A protein surface that mixes hydrocarbon with charge sets a partner two tasks at once. Nonpolar side chains must be covered closely enough to displace water, while polar groups must either stay hydrated or find new hydrogen bonds. The target here, an isochorismatase-like domain-containing protein from Pseudomonadota, presents such a surface: a largely helical site where leucine, isoleucine and alanine lie alongside arginine, aspartate and histidine. The candidate partner is a helical minibinder of 82 residues.

The target sequence is: MKTALLVIDVQNEYFAGGKFPQENADETAQKIAAEIHRAQTDGRLVVGVRHVSPEGAALFARGSHGADLHTSVADLLSDKPLVQKAHADCFLETDLAEILTRHSIEALDICGMMTQNCVTHTALSPAAAAYRVRVLGGLCAAPSELIHQIALRALADRTAVV

The binder starts as: MIEQIKKLLQKMSDEDILKVVEKVLKKSGIDDEEYKQILQFIKNFIKLNKKDKKTLANFILSFLQIFAEEDEILEIVIEQVS

Computed backbone of the complex, before any changes:
């Protein structure tokens, strides 16, 4: 089964010094980096996702340091397809579905930030119904462990969470 | 008691579900920022599951049980639909 690893929004806003740090962000990013290496070895397509908002926005403002990919993944994703989005759902108004179709993808492994927002909206997207979706729960982060666990429990009723 | 709560939740409006969630969260004593983030997530999850009342009810009950016991949940739910 041809599988893609989708790495959602591992960007500086969600880390120390950013405007919205996530619980365990650094530890989560290290696990994501390890998963990117595993995907390269096991033949999964790796697709990066970067959220970009208009200049002056509160989070992820175009051209800001906060909108840049975090150093944990930036080099690892530099030679991978990169999707830019302005909505929580990674499929909405992006070329993600086109990229996945071009590579004959049948299954989608999802990791990244935030568990309750972009991860959830993407996993439950109508467009995601075309794929066998798995949310890699240990490779996702939220503002707190409580929010993270609530989001994973909600996802587990609708999709695979590993 | 669980089946009674699930059946009531399946029949409730989105607004009434949110009022139950708010009441339980406020009683839990979580800080304001966590309250805001959790409530926004619940609002979004309800929108994503509008056509699947059974799945929504199962999740909402599981969510409420993080913060409250079954008899307390039933009391709050009954009060809301009265």
């Amino acid at each position: 089964m041809k599988t893609a690893l989708l790495v959602i929004d591992v960007q500086n806003e969600y880390f120390a010094g950013g405007k919205f740090p996530q619980e365990n962000a650094d530890e989560t990013a290290q696990k994501i980096a390890a998963e990117i290496h595993r995907a390269q070895t096991d033949g999964r397509l790796v697709v990066g996702v970067r959220h970009v908002s208009p200049e002056g926005a509160a989070l992820f403002a175009r051209g800001s340091h906060g909108a840049d990919l975090h150093t944990s993944v930036a080099d690892l994703l530099s030679d991978k397809p990169l999707v830019q989005k302005a909505h929580a759902d990674c499929f909405l108004e992006t070329d993600l579905a086109e990229i996945l179709t071009r590579h004959s993808i049948e299954a989608l492994d999802i990791c990244g930030m935030m568990t309750q927002n972009c991860v959830t909206h993407t996993a439950l997207s109508p467009a995601a119904a075309a794929y066998r979706v798995r949310v890699l729960g240990g490779l996702c982060a939220a503002p707190s462990e409580l929010i993270h666990q609530i989001a994973l429990r909600a996802l587990a009723d609708r999709t695979a969470v590993v | 008691m669980i089946e009674q709560i699930k059946k009531l939740l399946q029949k409730m409006s989105d607004e009434d579900i949110l009022k139950v969630v708010e009441k339980v969260l406020k009683k839990s004593g979580i800080d304001d920022e966590e309250y805001k983030q959790i409530l926004q997530f619940i609002k979004n999850f309800i929108k994503l599951n509008k056509k699947d009342k059974k799945t929504l009810a199962n999740f909402i009950l599981s969510f409420l049980q993080i913060f409250a016991e079954e008899d307390e949940i039933l009391e709050i739910v009954i009060e809301q639909v009265s």

Every structure and outcome described here is a computed prediction, and none has been measured in an experiment. In each round a script makes one mutation in the parent sequence, meaning the best design so far, and the mutation is carried forward only if it improves on that parent.

Round 1 tests p.Ile30Val in a loop of the binder. The starting design cannot be placed reliably on the target, so no partners can be assigned to its Ile30. For binding to the target, the mutation is predicted to be about neutral. The placement stays uncertain with the slightly smaller side chain, and the parent sequence is retained.

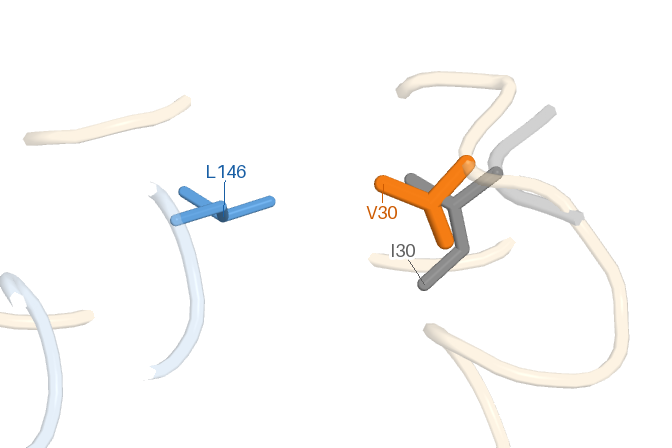
Close-up of p.Ile30Val, with the old side chain in gray, the new one in orange and target Leu146 in blue. The close-ups each come from a single predicted structure, whose polar contacts are dashed; the text goes by what most predictions agree on, which may be fewer bonds.

Round 2 brings p.Ile38Tyr to helix 3 of the binder, where the contacts of the original isoleucine are likewise undefined. With this mutation, predicted binding suffers. The tyrosine variant has no dependable orientation either, so contacts cannot explain the decline. Isoleucine stays.

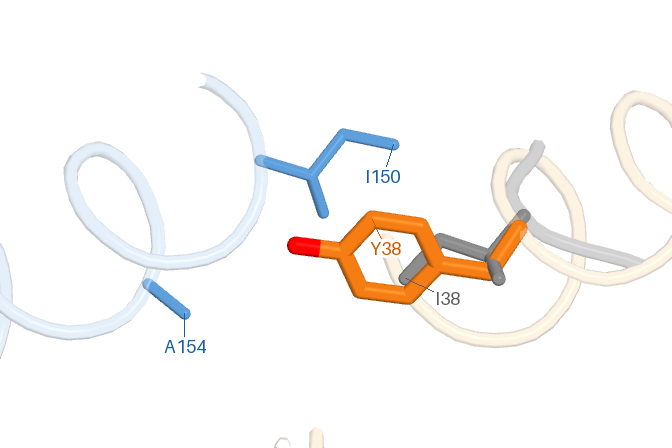
The p.Ile38Tyr site with target Ile150 and Ala154, the old binder superimposed on the new pose.

Round 3 makes p.Asp52His in a binder loop, replacing an aspartate whose partners are also unknown. Versus the parent sequence, the mutant is predicted to bind far better. The complex now has a well-defined arrangement, in which binder His52 rests against target Arg158. An imidazole ring can lie against an arginine side chain, and removing a negative charge may also ease repulsion from the neighbouring target Asp157, although both ideas are tentative without a reliable earlier structure. The mutation enters the parent sequence.

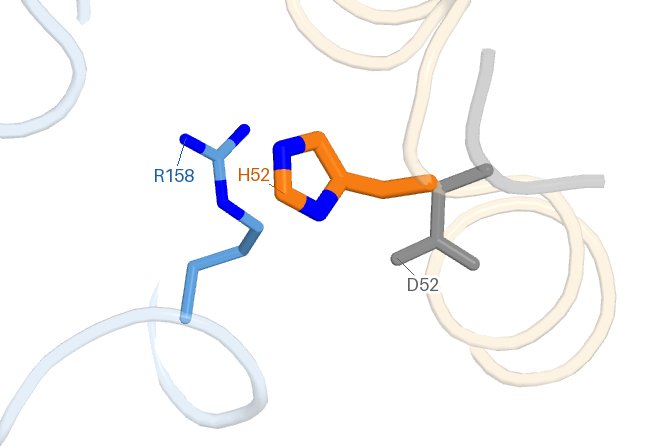
Close-up of p.Asp52His with target Arg158.

Round 4 tries p.Ile38Met. In the current parent, binder Ile38 lies against target Leu146 and Ile150. Relative to the parent sequence, the mutation makes the modelled interaction weaker. Methionine keeps these partners and also reaches target Ile147, but elsewhere binder Phe45 parts from target Leu124 and binder Ser62 loses its hydrogen bond to target Arg153. The longer, more flexible chain may seat the helix differently from compact, branched isoleucine, gaining locally at the expense of the wider fit. It is not kept.

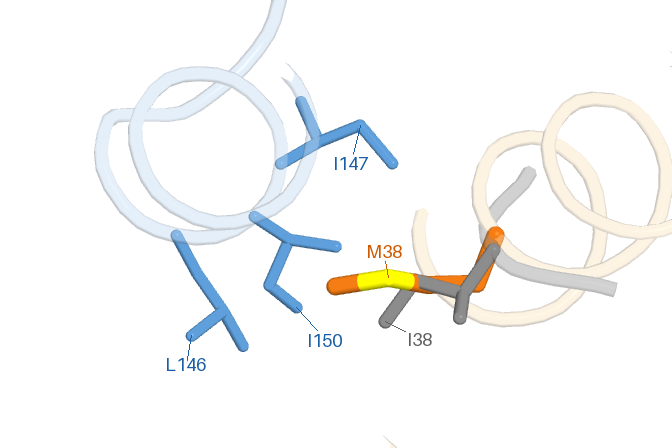
Close-up of p.Ile38Met with target Leu146, Ile147 and Ile150.

Round 5 applies p.His52Asn to the binder histidine that leans on target Arg158. As a result of the mutation, predicted affinity decreases. Asparagine only grazes the arginine, and the backbone hydrogen bond linking binder Leu48 to that same residue disappears. Since both aspartate and asparagine fare worse than histidine, removal of charge is probably not the whole benefit at this position; the broader ring seems to matter too. Histidine remains.

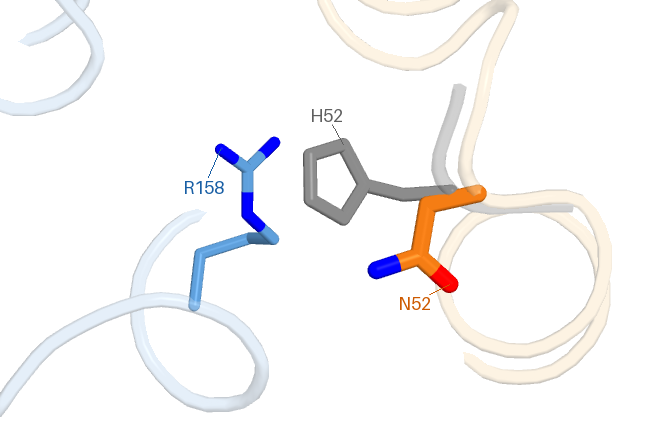
Close-up of p.His52Asn with target Arg158.

Round 6 introduces p.Gln37Lys in helix 3, where the binder glutamine contacts target Ile147. For binding to the target, the mutation is predicted to be strongly detrimental. The binder can no longer be positioned with confidence, leaving the lysine's contacts unknown. One plausible cause is the cost of stripping water from a charged amine beside a nonpolar side chain. The parent sequence is unchanged.

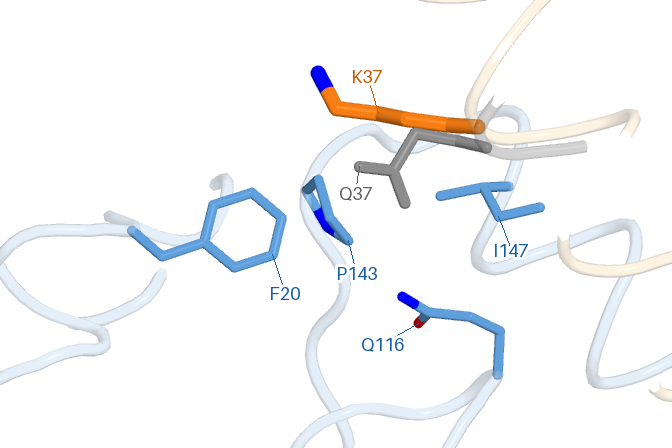
The p.Gln37Lys site with target Phe20, Gln116, Pro143 and Ile147.

Round 7 examines p.Glu34Tyr, about a turn earlier in the same helix. Binder Glu34 forms a hydrogen bond with target Ser144 and lies against target Leu146. On this substitution, computed binding suffers. Tyrosine still touches the serine, but the hydrogen bond and the leucine contact are gone, and a new contact between binder Phe41 and target Ile147 does not make up the difference. A carboxylate is a good acceptor for a serine hydroxyl, and the bulky phenol probably cannot reproduce that geometry. Glutamate is retained.

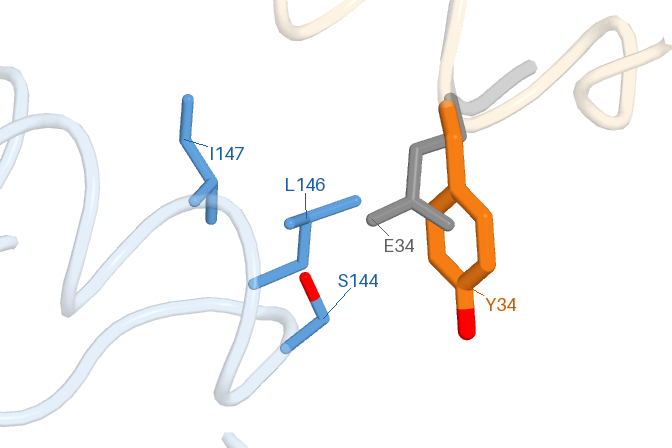
Close-up of p.Glu34Tyr with target Ser144, Leu146 and Ile147.

Round 8 moves to helix 4 with p.Phe59His. The binder's phenyl ring covers target Ile150 and Ala154. Versus the parent sequence, the mutant is expected to bind far worse. No reliable arrangement of the complex survives. Histidine is aromatic but smaller and much more polar, and its nitrogens would presumably give up water without finding partners on these hydrocarbon side chains. The mutation is discarded.

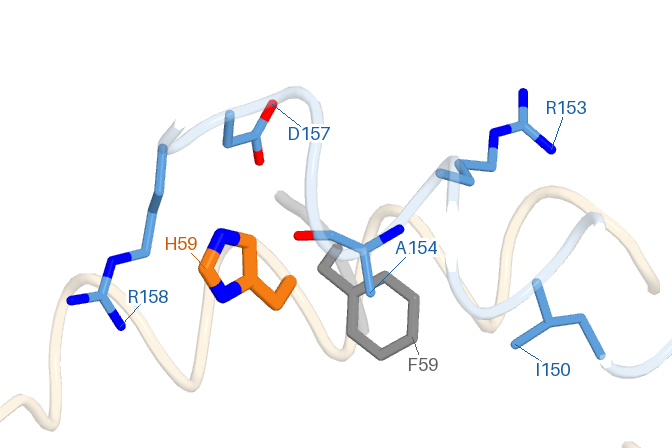
The p.Phe59His site with target Ile150, Arg153, Ala154, Asp157 and Arg158.

Round 9 makes p.Ile66Leu farther along helix 4, where the binder isoleucine just brushes target Ile150. Relative to the parent sequence, the mutation makes the predicted interaction stronger. Leucine lightly touches target Ile150 and Arg153. Elsewhere, binder Thr55 settles against target Asp157, while binder Gln37 loosens from target Ile147. Leucine's own contacts seem too slight to explain the gain, which may instead reflect its greater preference for helices or a small shift in how helix 4 sits. The mutation is carried forward.

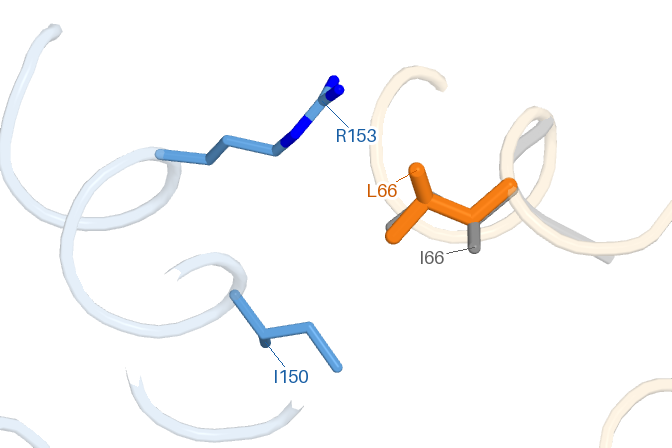
Close-up of p.Ile66Leu with target Ile150 and Arg153.

Round 10 tests p.Phe59Trp, again replacing the binder ring that lies over target Ile150 and Ala154. As a result, modelled affinity decreases sharply. Tryptophan meets the same target residues, but binder Thr55 loses contact with target Asp157. The larger indole may prop the helix away from the surface. Together with the histidine result, this suggests a position sensitive to both size and polarity. Phenylalanine stays.

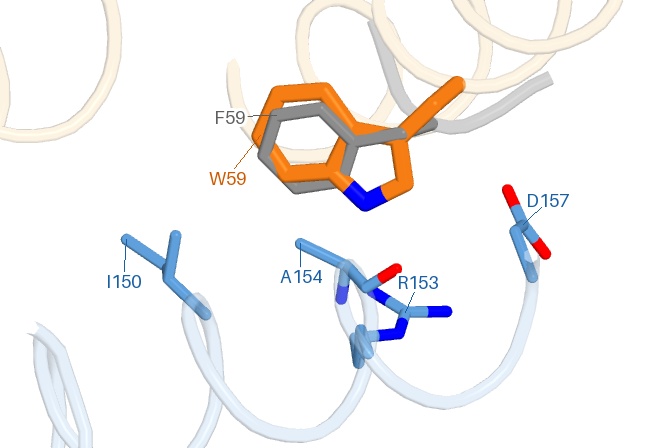
The p.Phe59Trp site with target Ile150, Arg153, Ala154 and Asp157.

Round 11 introduces p.Ala57Gly at a helix 4 position with no persistent contact with the target. For binding, the mutation is predicted to be beneficial. Glycine makes no lasting contact either, yet binder His52 gains a hydrogen bond to target Arg158, while a variable contact between binder Ile38 and target Ile147 drops out. Glycine usually destabilizes a helix, so the reason is unclear; losing the methyl group may allow a small adjustment that reaches the nearby loop. The mutation joins the parent sequence.

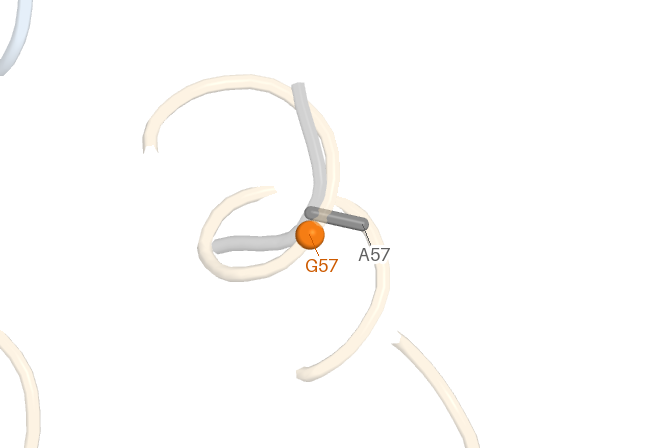
Close-up of p.Ala57Gly, with no target residue near enough to draw.

Round 12 places p.Glu75Leu in helix 5, where the binder glutamate has no regular partner on the target. Here, predicted binding is essentially unaffected. Leucine also stays out of the interface, although binder Ile38 regains target Ile147. Added hydrocarbon presumably earns little where the target cannot bury it, and the mutation is not adopted.

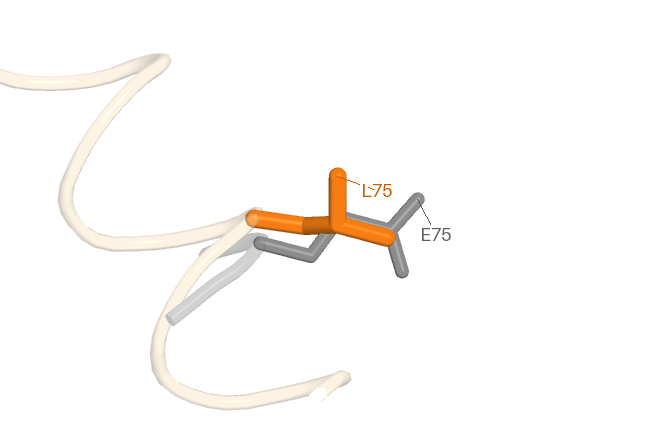
Close-up of p.Glu75Leu, with no target residue within drawing range.

Round 13 makes p.Ser82Gln at the binder's C terminus, where serine does not consistently touch the target. Versus the parent sequence, the mutant is computed to bind about equally well. Glutamine finds no steady partner, as might be expected of a polar residue away from the site. Binder Ile38 again picks up target Ile147, suggesting that this contact alone counts for little. Serine is kept.

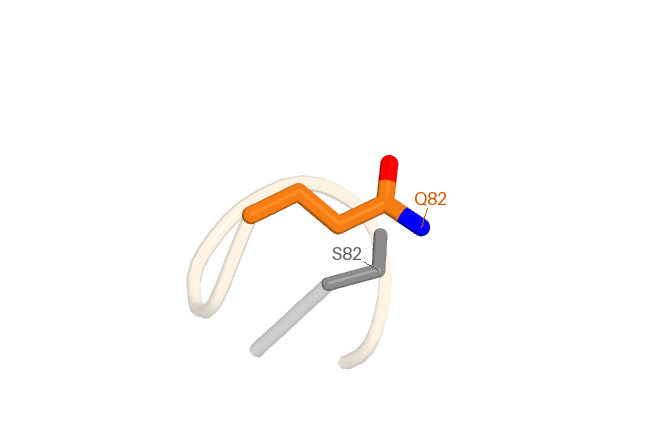
Close-up of p.Ser82Gln, with no target residue close enough to appear.

Round 14 tries p.Gln37Ile. By now the binder glutamine only skims target Phe20, Pro143 and Ile147. Relative to the parent sequence, the mutation makes the modelled interaction stronger. Isoleucine fits against target Gln116, Pro143 and Ile147, and binder Ile38 also meets target Ile147, although binder Glu34 slips off target Leu146. A largely nonpolar niche would explain the order seen at this position, with isoleucine ahead of glutamine and lysine far behind. The mutation is carried forward.

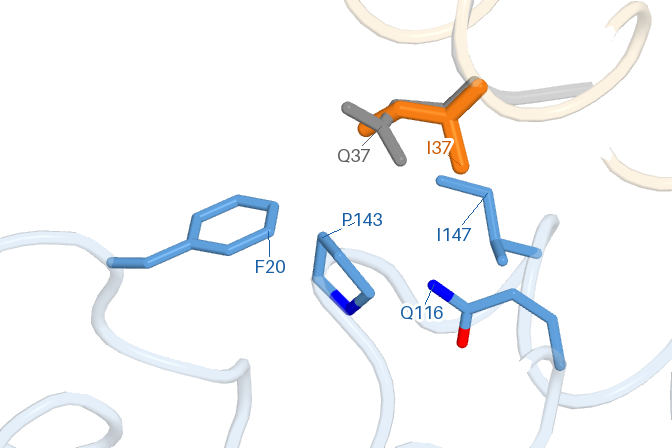
The p.Gln37Ile site with target Phe20, Gln116, Pro143 and Ile147.

Round 15 applies p.Ile38Gly to the binder side chain that now spans target Leu146, Ile147 and Ile150. As a result of the mutation, predicted affinity decreases greatly. Glycine holds no stable contact, and the losses run along helix 3: binder Ile37, Phe41 and Phe45 separate from target Gln116, Thr120 and Leu124, respectively. Binder Phe67 reaches target Leu146 without compensating. Removing the side chain probably leaves a gap and loosens the helix. As tyrosine and methionine also fell short in earlier parents, the shape of isoleucine appears to matter, and it is retained.

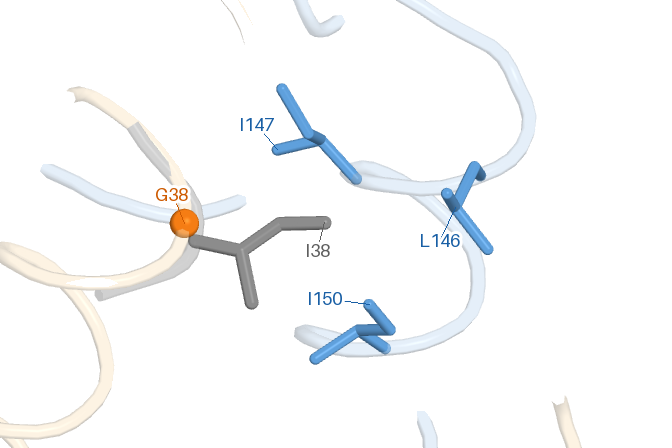
Close-up of p.Ile38Gly with target Leu146, Ile147 and Ile150.

The best design is the one from round 14, which carries p.Gln37Ile, p.Asp52His, p.Ala57Gly and p.Ile66Leu. It is predicted to bind far better than the starting design, and its interface is modelled with confidence.

Its sequence is: MIEQIKKLLQKMSDEDILKVVEKVLKKSGIDDEEYKIILQFIKNFIKLNKKHKKTLGNFILSFLQLFAEEDEILEIVIEQVS

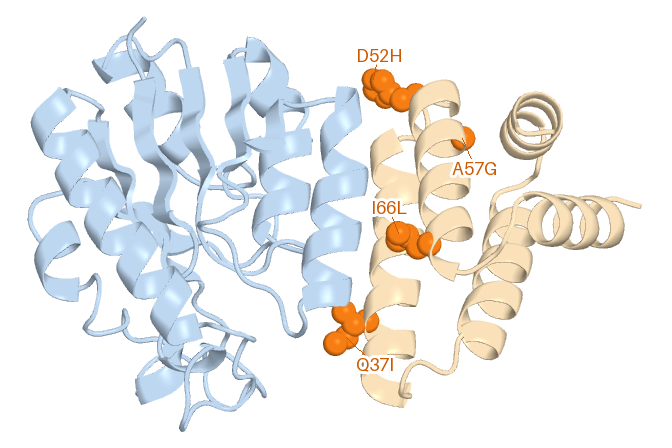
The whole final complex, with the target in pale blue, the binder in pale orange and the side chains that differ from the start as orange spheres.

The predictions favor a binder that covers the target's nonpolar strip, from Leu146 and Ile147 through Ile150 to Ala154, with closely fitted hydrophobic side chains. Of the residues tried, isoleucine is preferred at binder positions 37 and 38, and phenylalanine at 59. Binder Phe41, Phe45, Leu48 and Phe63 complete this face, which extends to target Thr120, His121 and Leu124, although no mutation tests them directly.

Around that core, the predictions favor specific partners for the polar rim: glutamate at binder position 34 to hydrogen-bond with target Ser144, and histidine at 52 to lie against target Arg158. Binder Asn49, Thr55 and Ser62, also untested, supply hydrogen bonds to target Arg158, Asp157 and Arg153, respectively. Leucine at binder position 66, which ends up against target Arg153, and glycine at 57 are favored for reasons that may be indirect. The binder changes to avoid are lysine at 37, a longer, bulkier or absent side chain at 38, a larger or more polar ring at 59, tyrosine at 34, and aspartate or asparagine at 52. The mutations tried at the outlying positions 75 and 82 bring no predicted gain.